Fitting a minibinder to a BolA family protein

The surface this binder covers is mostly helical, with the edge of a strand running alongside. It mixes greasy side chains, including valine, isoleucine and methionine, with a tyrosine and several polar glutamines. It belongs to a BolA family transcriptional regulator from Gammaproteobacteria, and the sequence used here may be just one domain of that protein.

The target sequence: MQLDEIKALIETGLPGSQAQVDGDGYHFQVVVTWDRFSGMSPVKRQQQVYGCLQANIASGALHAISMKTYTPDEQQRA

The starting minibinder, 86 residues long: QTALEVFRENLADEANRSLEMKKRLADAFYMAVKAGLLDDEEIKEELMEELGLRSSRARRAFENVWNYLKENPDEIDDLYREVMSQ

The two are predicted to dock like this:
Amino acid sequence: MQLDEIKALIETGLPGSQAQVDGDGYHFQVVVTWDRFSGMSPVKRQQQVYGCLQANIASGALHAISMKTYTPDEQQRA
Amino acid sequence: QTALEVFRENLADEANRSLEMKKRLADAFYMAVKAGLLDDEEIKEELMEELGLRSSRARRAFENVWNYLKENPDEIDDLYREVMSQ
Repeated sequence: MQLDEIKALIETGLPGSQAQVDGDGYHFQVVVTWDRFSGMSPVKRQQQVYGCLQANIASGALHAISMKTYTPDEQQRA
Repeated sequence: QTALEVFRENLADEANRSLEMKKRLADAFYMAVKAGLLDDEEIKEELMEELGLRSSRARRAFENVWNYLKENPDEIDDLYREVMSQ
């Protein structure tokens, strides 16, 4: 999959979020910033992003992903 | 030994778990590996709670697989593929 396709899936599935996607075509790294992560547990945050990509992971179009999730405040301090 | 064998020994045969529950467990492990969560004890506890694992036996079974995957994360793909193909 193309990097911009992954980004679009996340930002469409999580309206108002911003995703940055890098990768070599085999392993992808995703950083998602979303104000609505505030008050969500770490598990819930991961589940939100994972849900946007689950069909592509299941089909094999998307192989290996590492995901980091932040609110805008957390991203400023990272 | 493989992650699939550890999963079957600990979770697939215990308490005659339904196919739906086996898939939920595999999905949780898959996400934990792919999102880099295996060193997070709070995530582990939250997943067990969300999956309804109440007894110490069920929680220990989950933790055995979790701990194996911490040392052998590459084995998750075979586990996931086999469980999800059933």

Every structure and binding outcome here is a computer prediction, and none has been measured in a lab. In each round, a script makes one replacement in the incumbent, the best design so far, and the replacement is carried forward only if it improves the prediction.

Q: Round 1 tries L37V in the loop after the binder's second helix. The starting design has no reliably modelled position on the target, so Leu37 has no contacts to report. What does a shorter side chain do?

A: The variant is predicted to bind more weakly, and its placement is uncertain too. Valine has less reach than leucine and branches closer to the backbone, but no contacts show whether either matters.

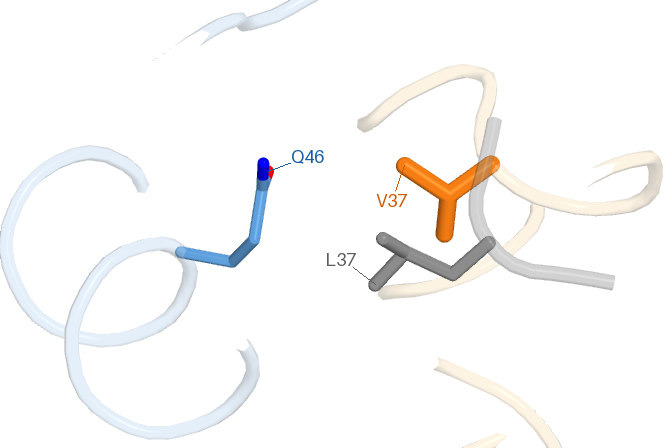
L37V near target Gln46, with the old side chain in gray, the new one in orange and the target in blue. Here and below, any dashes link polar atoms that lie close in one sampled model; the description keeps to bonds found in a majority of the models.

Q: Round 2 puts a positive charge at the same loop position with L37K. How does lysine compare with leucine?

A: It is expected to make a weaker binder. Lysine trades a compact hydrophobic tip for a flexible, charged one, though without a dependable complex the cause stays open.

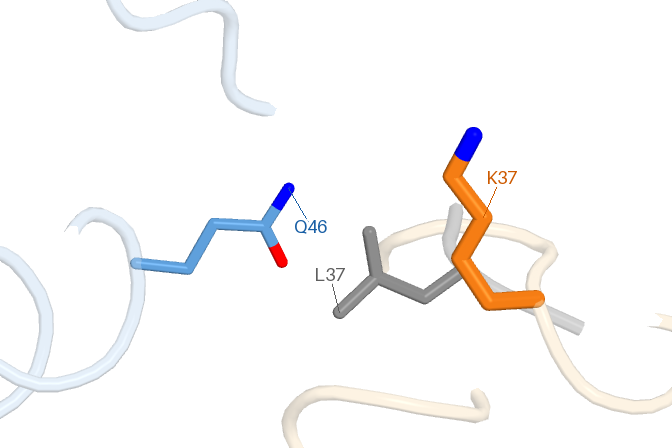
L37K beside target Gln46.

Q: What about a ring in that loop, with L37H in round 3?

A: Predicted binding is weaker than for the starting design, which remains the incumbent. Histidine is flatter and more polar than leucine, but again there is no settled interface to interpret.

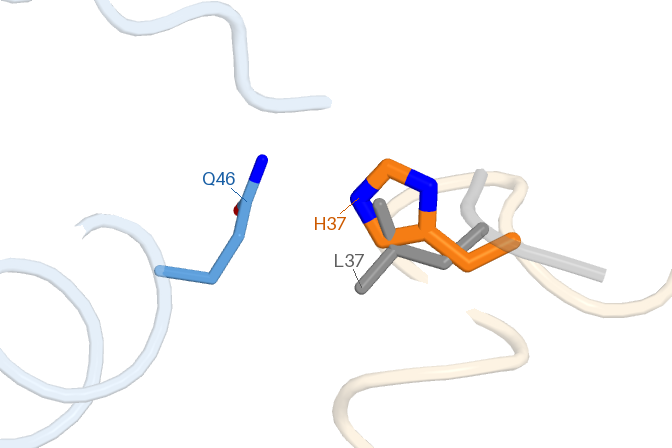
L37H beside target Gln46.

Q: Round 4 moves to the binder's third helix, where Glu46 has no assignable partner. What comes of trading its charge for a hydrophobic group with E46I?

A: This design is predicted to bind more weakly, so Glu46 stays. The variant's position on the target is unresolved, and contacts cannot explain the loss.

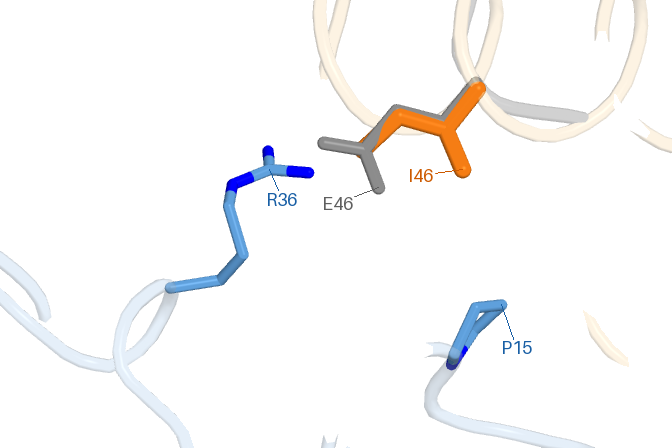
E46I with target Pro15 and Arg36, the old binder overlaid on the new pose.

Q: Round 5 makes E50Q, one turn along the same helix, where Glu50 likewise has no defined contacts. Does turning an acid into an amide matter?

A: The variant is predicted to bind more tightly and becomes the incumbent. The binder now has a well-defined placement, with its Gln50 hydrogen bonding to target Gln47. Glutamine is about the size of glutamate, but it is neutral and can donate hydrogen bonds as well as accept them, which may suit an amide partner.

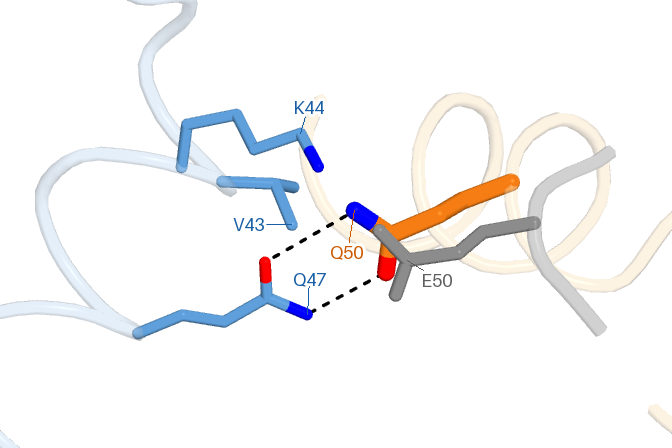
E50Q among target Val43, Lys44 and Gln47.

Q: Round 6 tries E46W. In the new incumbent, binder Glu46 hydrogen bonds to target Ser41 and to the backbone of Val43, and it also rests against that valine. How does tryptophan fare?

A: It is expected to give a much weaker binder, which the model can no longer place reliably. Glu46 sits at the start of a target helix, where exposed backbone NH groups welcome a negative charge. A bulky indole probably cannot fill that role.

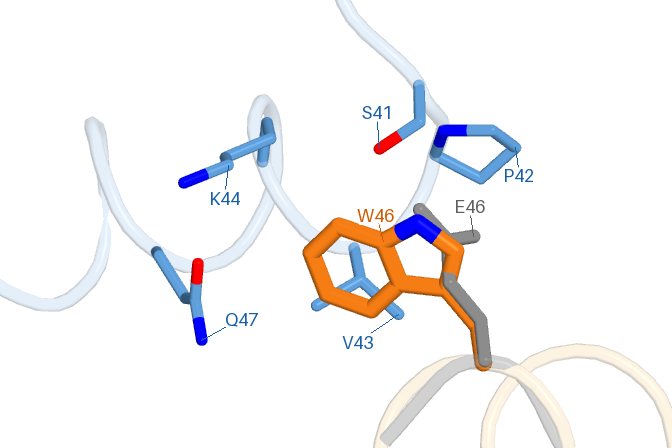
E46W overlaid on the earlier design's pose, with target Ser41, Pro42, Val43, Lys44 and Gln47.

Q: Binder Leu47, also in the third helix, leans against target Val43. What happens when round 7 enlarges it with L47F?

A: Binding is predicted to be far weaker, and the arrangement of the complex becomes uncertain. Both residues are hydrophobic, so shape is the likely issue: a rigid ring may not fit where leucine does.

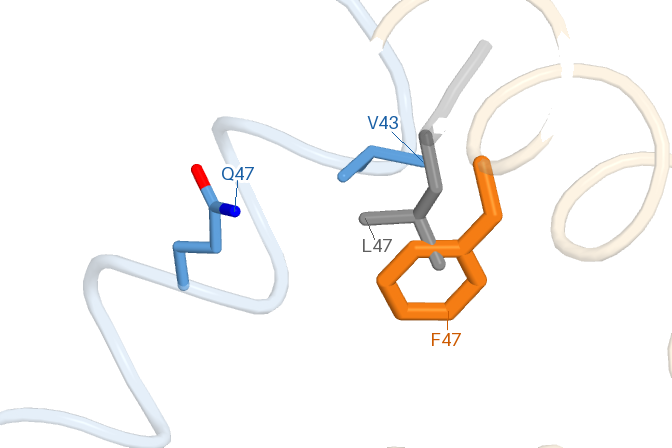
L47F next to target Val43 and Gln47.

Q: Round 8 makes E46R. Can arginine stand in for the glutamate that hydrogen bonds to target Ser41 and the Val43 backbone?

A: The variant is predicted to bind much more weakly, with no clear docking position. Arginine donates hydrogen bonds where glutamate accepts them, and its positive charge is probably unwelcome at the start of a helix, near target Lys44.

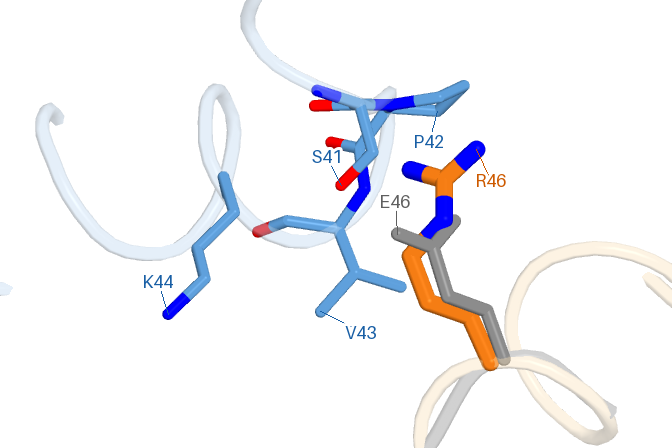
E46R overlaid on the earlier design's pose, with target Ser41, Pro42, Val43 and Lys44.

Q: Round 9 turns to the binder's second helix with M31T. Met31 lies against target Gln47 and Tyr50. What does threonine do there?

A: A far weaker binder is expected, and its contacts cannot be assigned. Threonine is probably too short to reach the surface that methionine covers, and it is also less comfortable in a helix.

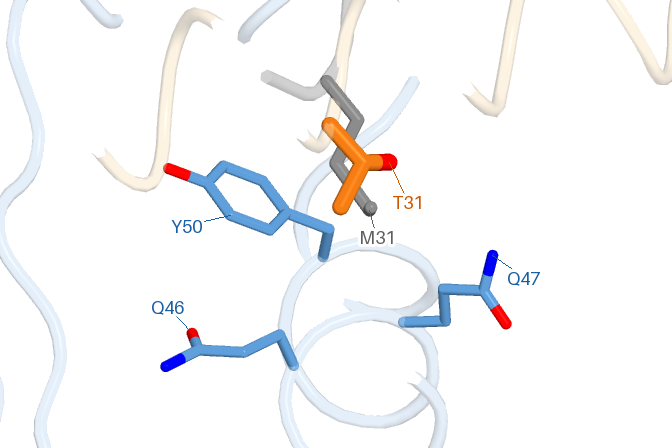
M31T facing target Gln46, Gln47 and Tyr50.

Q: Next door, binder Tyr30 touches target Ile57 and hydrogen bonds to its backbone. What follows when round 10 removes the hydroxyl with Y30F?

A: The design is predicted to bind more tightly, so the incumbent now carries E50Q+Y30F. Phe30 gives up the hydrogen bond but contacts target Tyr50 and Ala58 as well as Ile57. Freed from positioning a hydroxyl, the ring may settle more fully into this largely nonpolar patch.

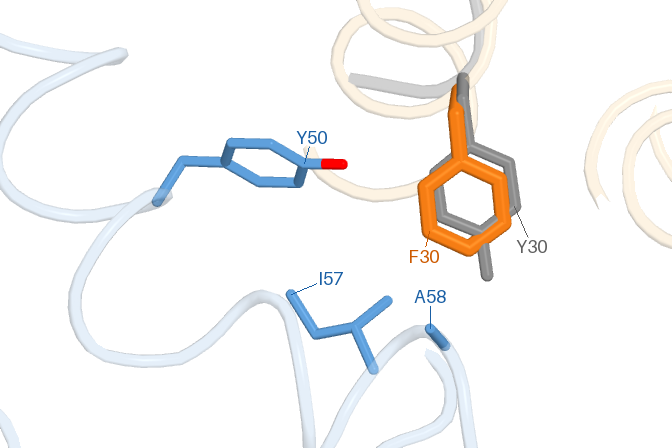
Y30F with target Tyr50, Ile57 and Ala58.

Q: Round 11 reverses a charge with K34E. Binder Lys34, late in the second helix, lies along target Ile57 and shares a backbone-to-backbone hydrogen bond with Ile65. How does the swap turn out?

A: Predicted binding is much weaker, and the binder loses its defined placement. Glutamate could make the same backbone bond in principle, which points to the side chain. Its shorter hydrocarbon stretch and negative charge may both sit poorly beside Ile57.

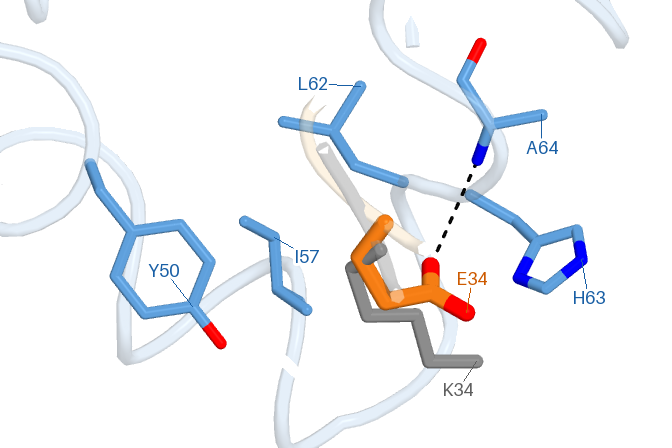
K34E among target Tyr50, Ile57, Leu62, His63 and Ala64.

Q: Round 12 revisits the binder's loop with L37Y. In the incumbent, Leu37 rests on target Gln46. What does a large aromatic residue bring?

A: The variant is expected to be a much weaker binder, with no trustworthy model of the complex. Valine, lysine and histidine also fall short here, albeit in the starting design, so leucine's particular size and nonpolar shape seem to suit the spot.

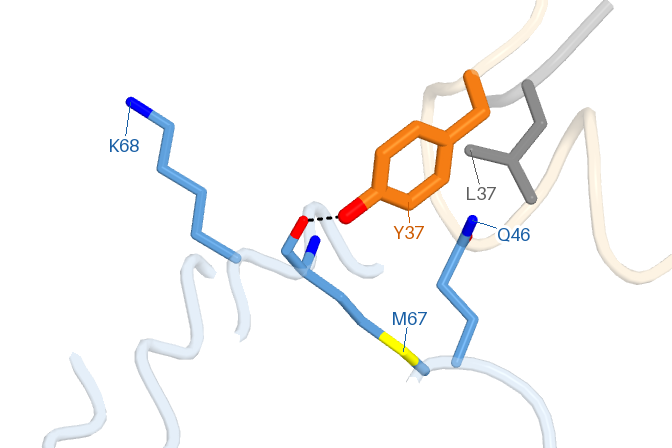
L37Y near target Gln46, Met67 and Lys68.

Q: Binder Gln50 hydrogen bonds to target Gln47. Does a smaller neutral, polar residue serve as well, with Q50S in round 13?

A: Serine is predicted to make binding far weaker, leaving the binder's position in doubt. It probably cannot span the distance to Gln47. This suggests that glutamine's advantage over glutamate involves its long amide side chain as well as the absence of charge.

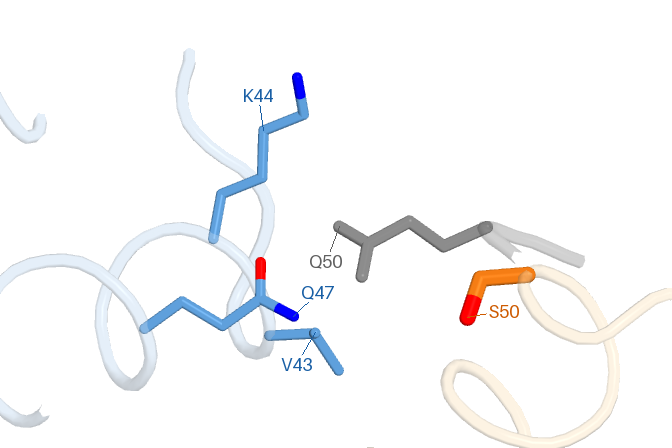
Q50S with target Val43, Lys44 and Gln47.

Q: Round 14 tries E46Y. In the current incumbent, binder Glu46 hydrogen bonds to target Ser41 and touches Val43. Can a tyrosine take over?

A: The design is predicted to bind much more weakly and has no settled orientation. Tyrosine can form hydrogen bonds, but its uncharged hydroxyl sits at the end of a rigid ring, probably out of position for Ser41.

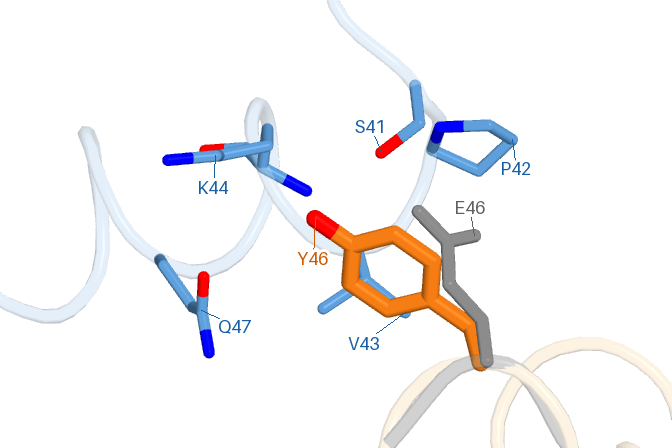
E46Y overlaid on the earlier design's pose, with target Ser41, Pro42, Val43, Lys44 and Gln47.

Q: Round 15 repeats E46W, again replacing the partner of target Ser41 and Val43. Does having Phe30 in the binder change the answer?

A: Once more, a far weaker binder is expected, with no dependable placement. Every substitute tried at position 46 loses the carboxylate and does worse, which suggests that this group is what counts.

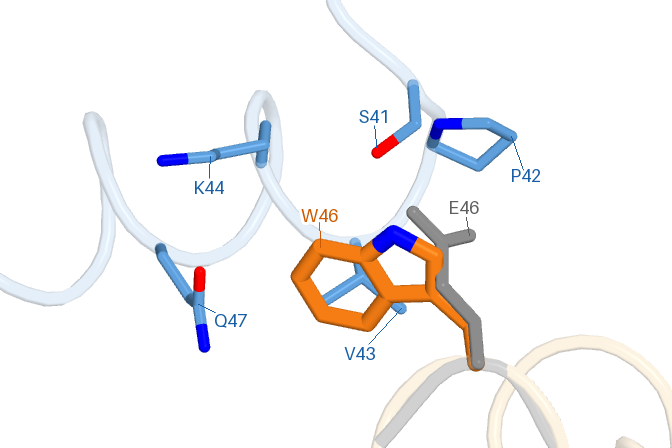
E46W in the Phe30 binder, overlaid on the earlier design's pose, with target Ser41, Pro42, Val43, Lys44 and Gln47.

Q: Round 16 makes K34I at the binder lysine that meets target Ile57 and the Ile65 backbone. How does a purely hydrophobic side chain do?

A: It is predicted to bind more weakly, so Lys34 stays. Ile34 keeps both interactions and adds a contact with target His63. Elsewhere, binder Asp27 gains a contact with target Tyr50, while binder Phe30 loses touch with target Ala58. The branched side chain may nudge the helix into a poorer fit, though the contacts alone do not explain the result.

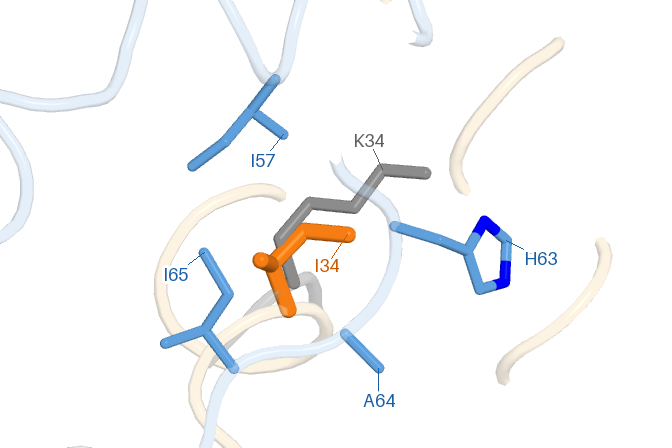
K34I with target Ile57, His63, Ala64 and Ile65.

Q: Round 17 tries M31Q, roughly preserving the length of the binder side chain that covers target Gln47 and Tyr50. What is the effect?

A: Much weaker binding is predicted, and the complex is no longer well defined. Threonine and glutamine differ in length but are both more polar than methionine, so the shared problem is probably a loss of hydrophobic surface against the target.

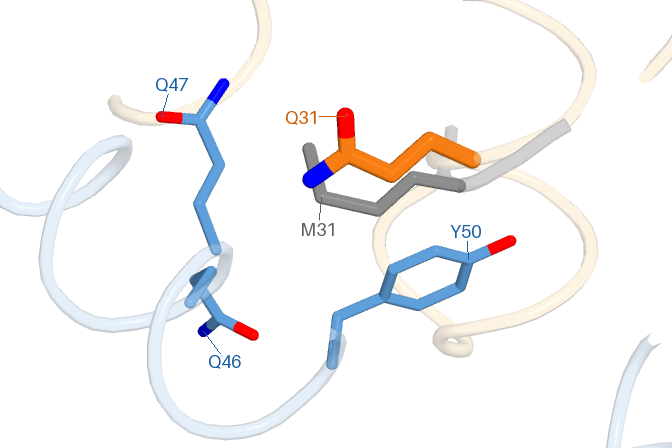
M31Q facing target Gln46, Gln47 and Tyr50.

Q: Round 18 makes A35F at the end of the binder's second helix. Ala35 only grazes target Gln46, Ile65, Ser66 and Met67. What happens with a much larger side chain?

A: The variant is predicted to bind far more tightly and becomes the incumbent. Phe35 nestles against target Gln46, Val49, Tyr50, Ile65 and Met67, and binder Asp27 gains a contact with Tyr50. The ring appears to fill a mostly hydrophobic hollow between helix and strand that alanine leaves vacant.

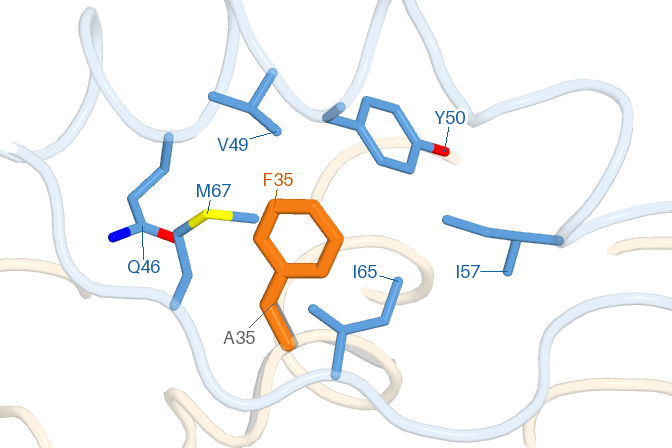
A35F among target Gln46, Val49, Tyr50, Ile57, Ile65 and Met67.

The best design overall carries Y30F+A35F+E50Q. It is expected to be a much stronger binder than the starting design, and its interface is modelled with confidence.

Its sequence: QTALEVFRENLADEANRSLEMKKRLADAFFMAVKFGLLDDEEIKEELMEQLGLRSSRARRAFENVWNYLKENPDEIDDLYREVMSQ

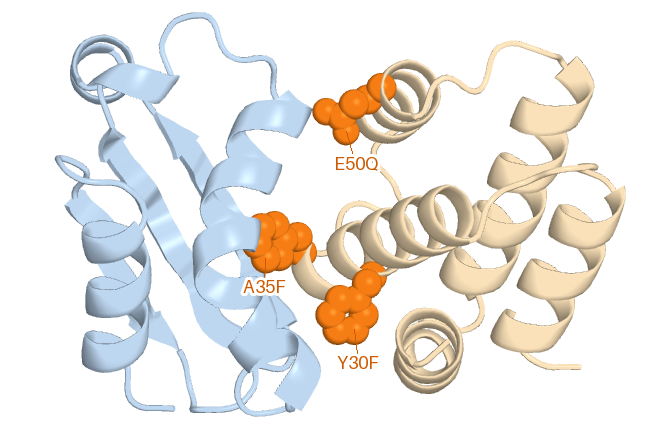
The whole final complex, with the target in pale blue, the binder in pale orange and the side chains changed by Y30F+A35F+E50Q as orange spheres.

On this target, the predictions favor a hydrophobic face on the binder's second helix, gathered around target Tyr50. Phenylalanine at position 35 reaches target Val49, Ile65 and Met67, phenylalanine at 30 covers Ile57 and Ala58, and methionine at 31 lies across Gln46, Gln47 and Tyr50. At position 34, whose backbone bonds to target Ile65, lysine is preferred to glutamate or isoleucine. Aliphatic residues extend the patch, with binder Leu37 on target Gln46, and binder Ile43 and Leu47 on target Val43.

Around that core, they favor polar side chains with suitable reach and charge: glutamate at 46 for target Ser41, and glutamine at 50 for target Gln47. Binder Asp27 and Tyr80 add hydrogen bonds to target Tyr50 and Gln54 respectively, although no round tests them or Ile43.

The changes to avoid, by these predictions, are polar residues at 31, loss of the carboxylate at 46, an acidic or short side chain at 50, and departures from leucine at 37 or 47. Added aromatic bulk is favored at 35, where the target seems to have room for it, and strongly disfavored at 37, 46 and 47.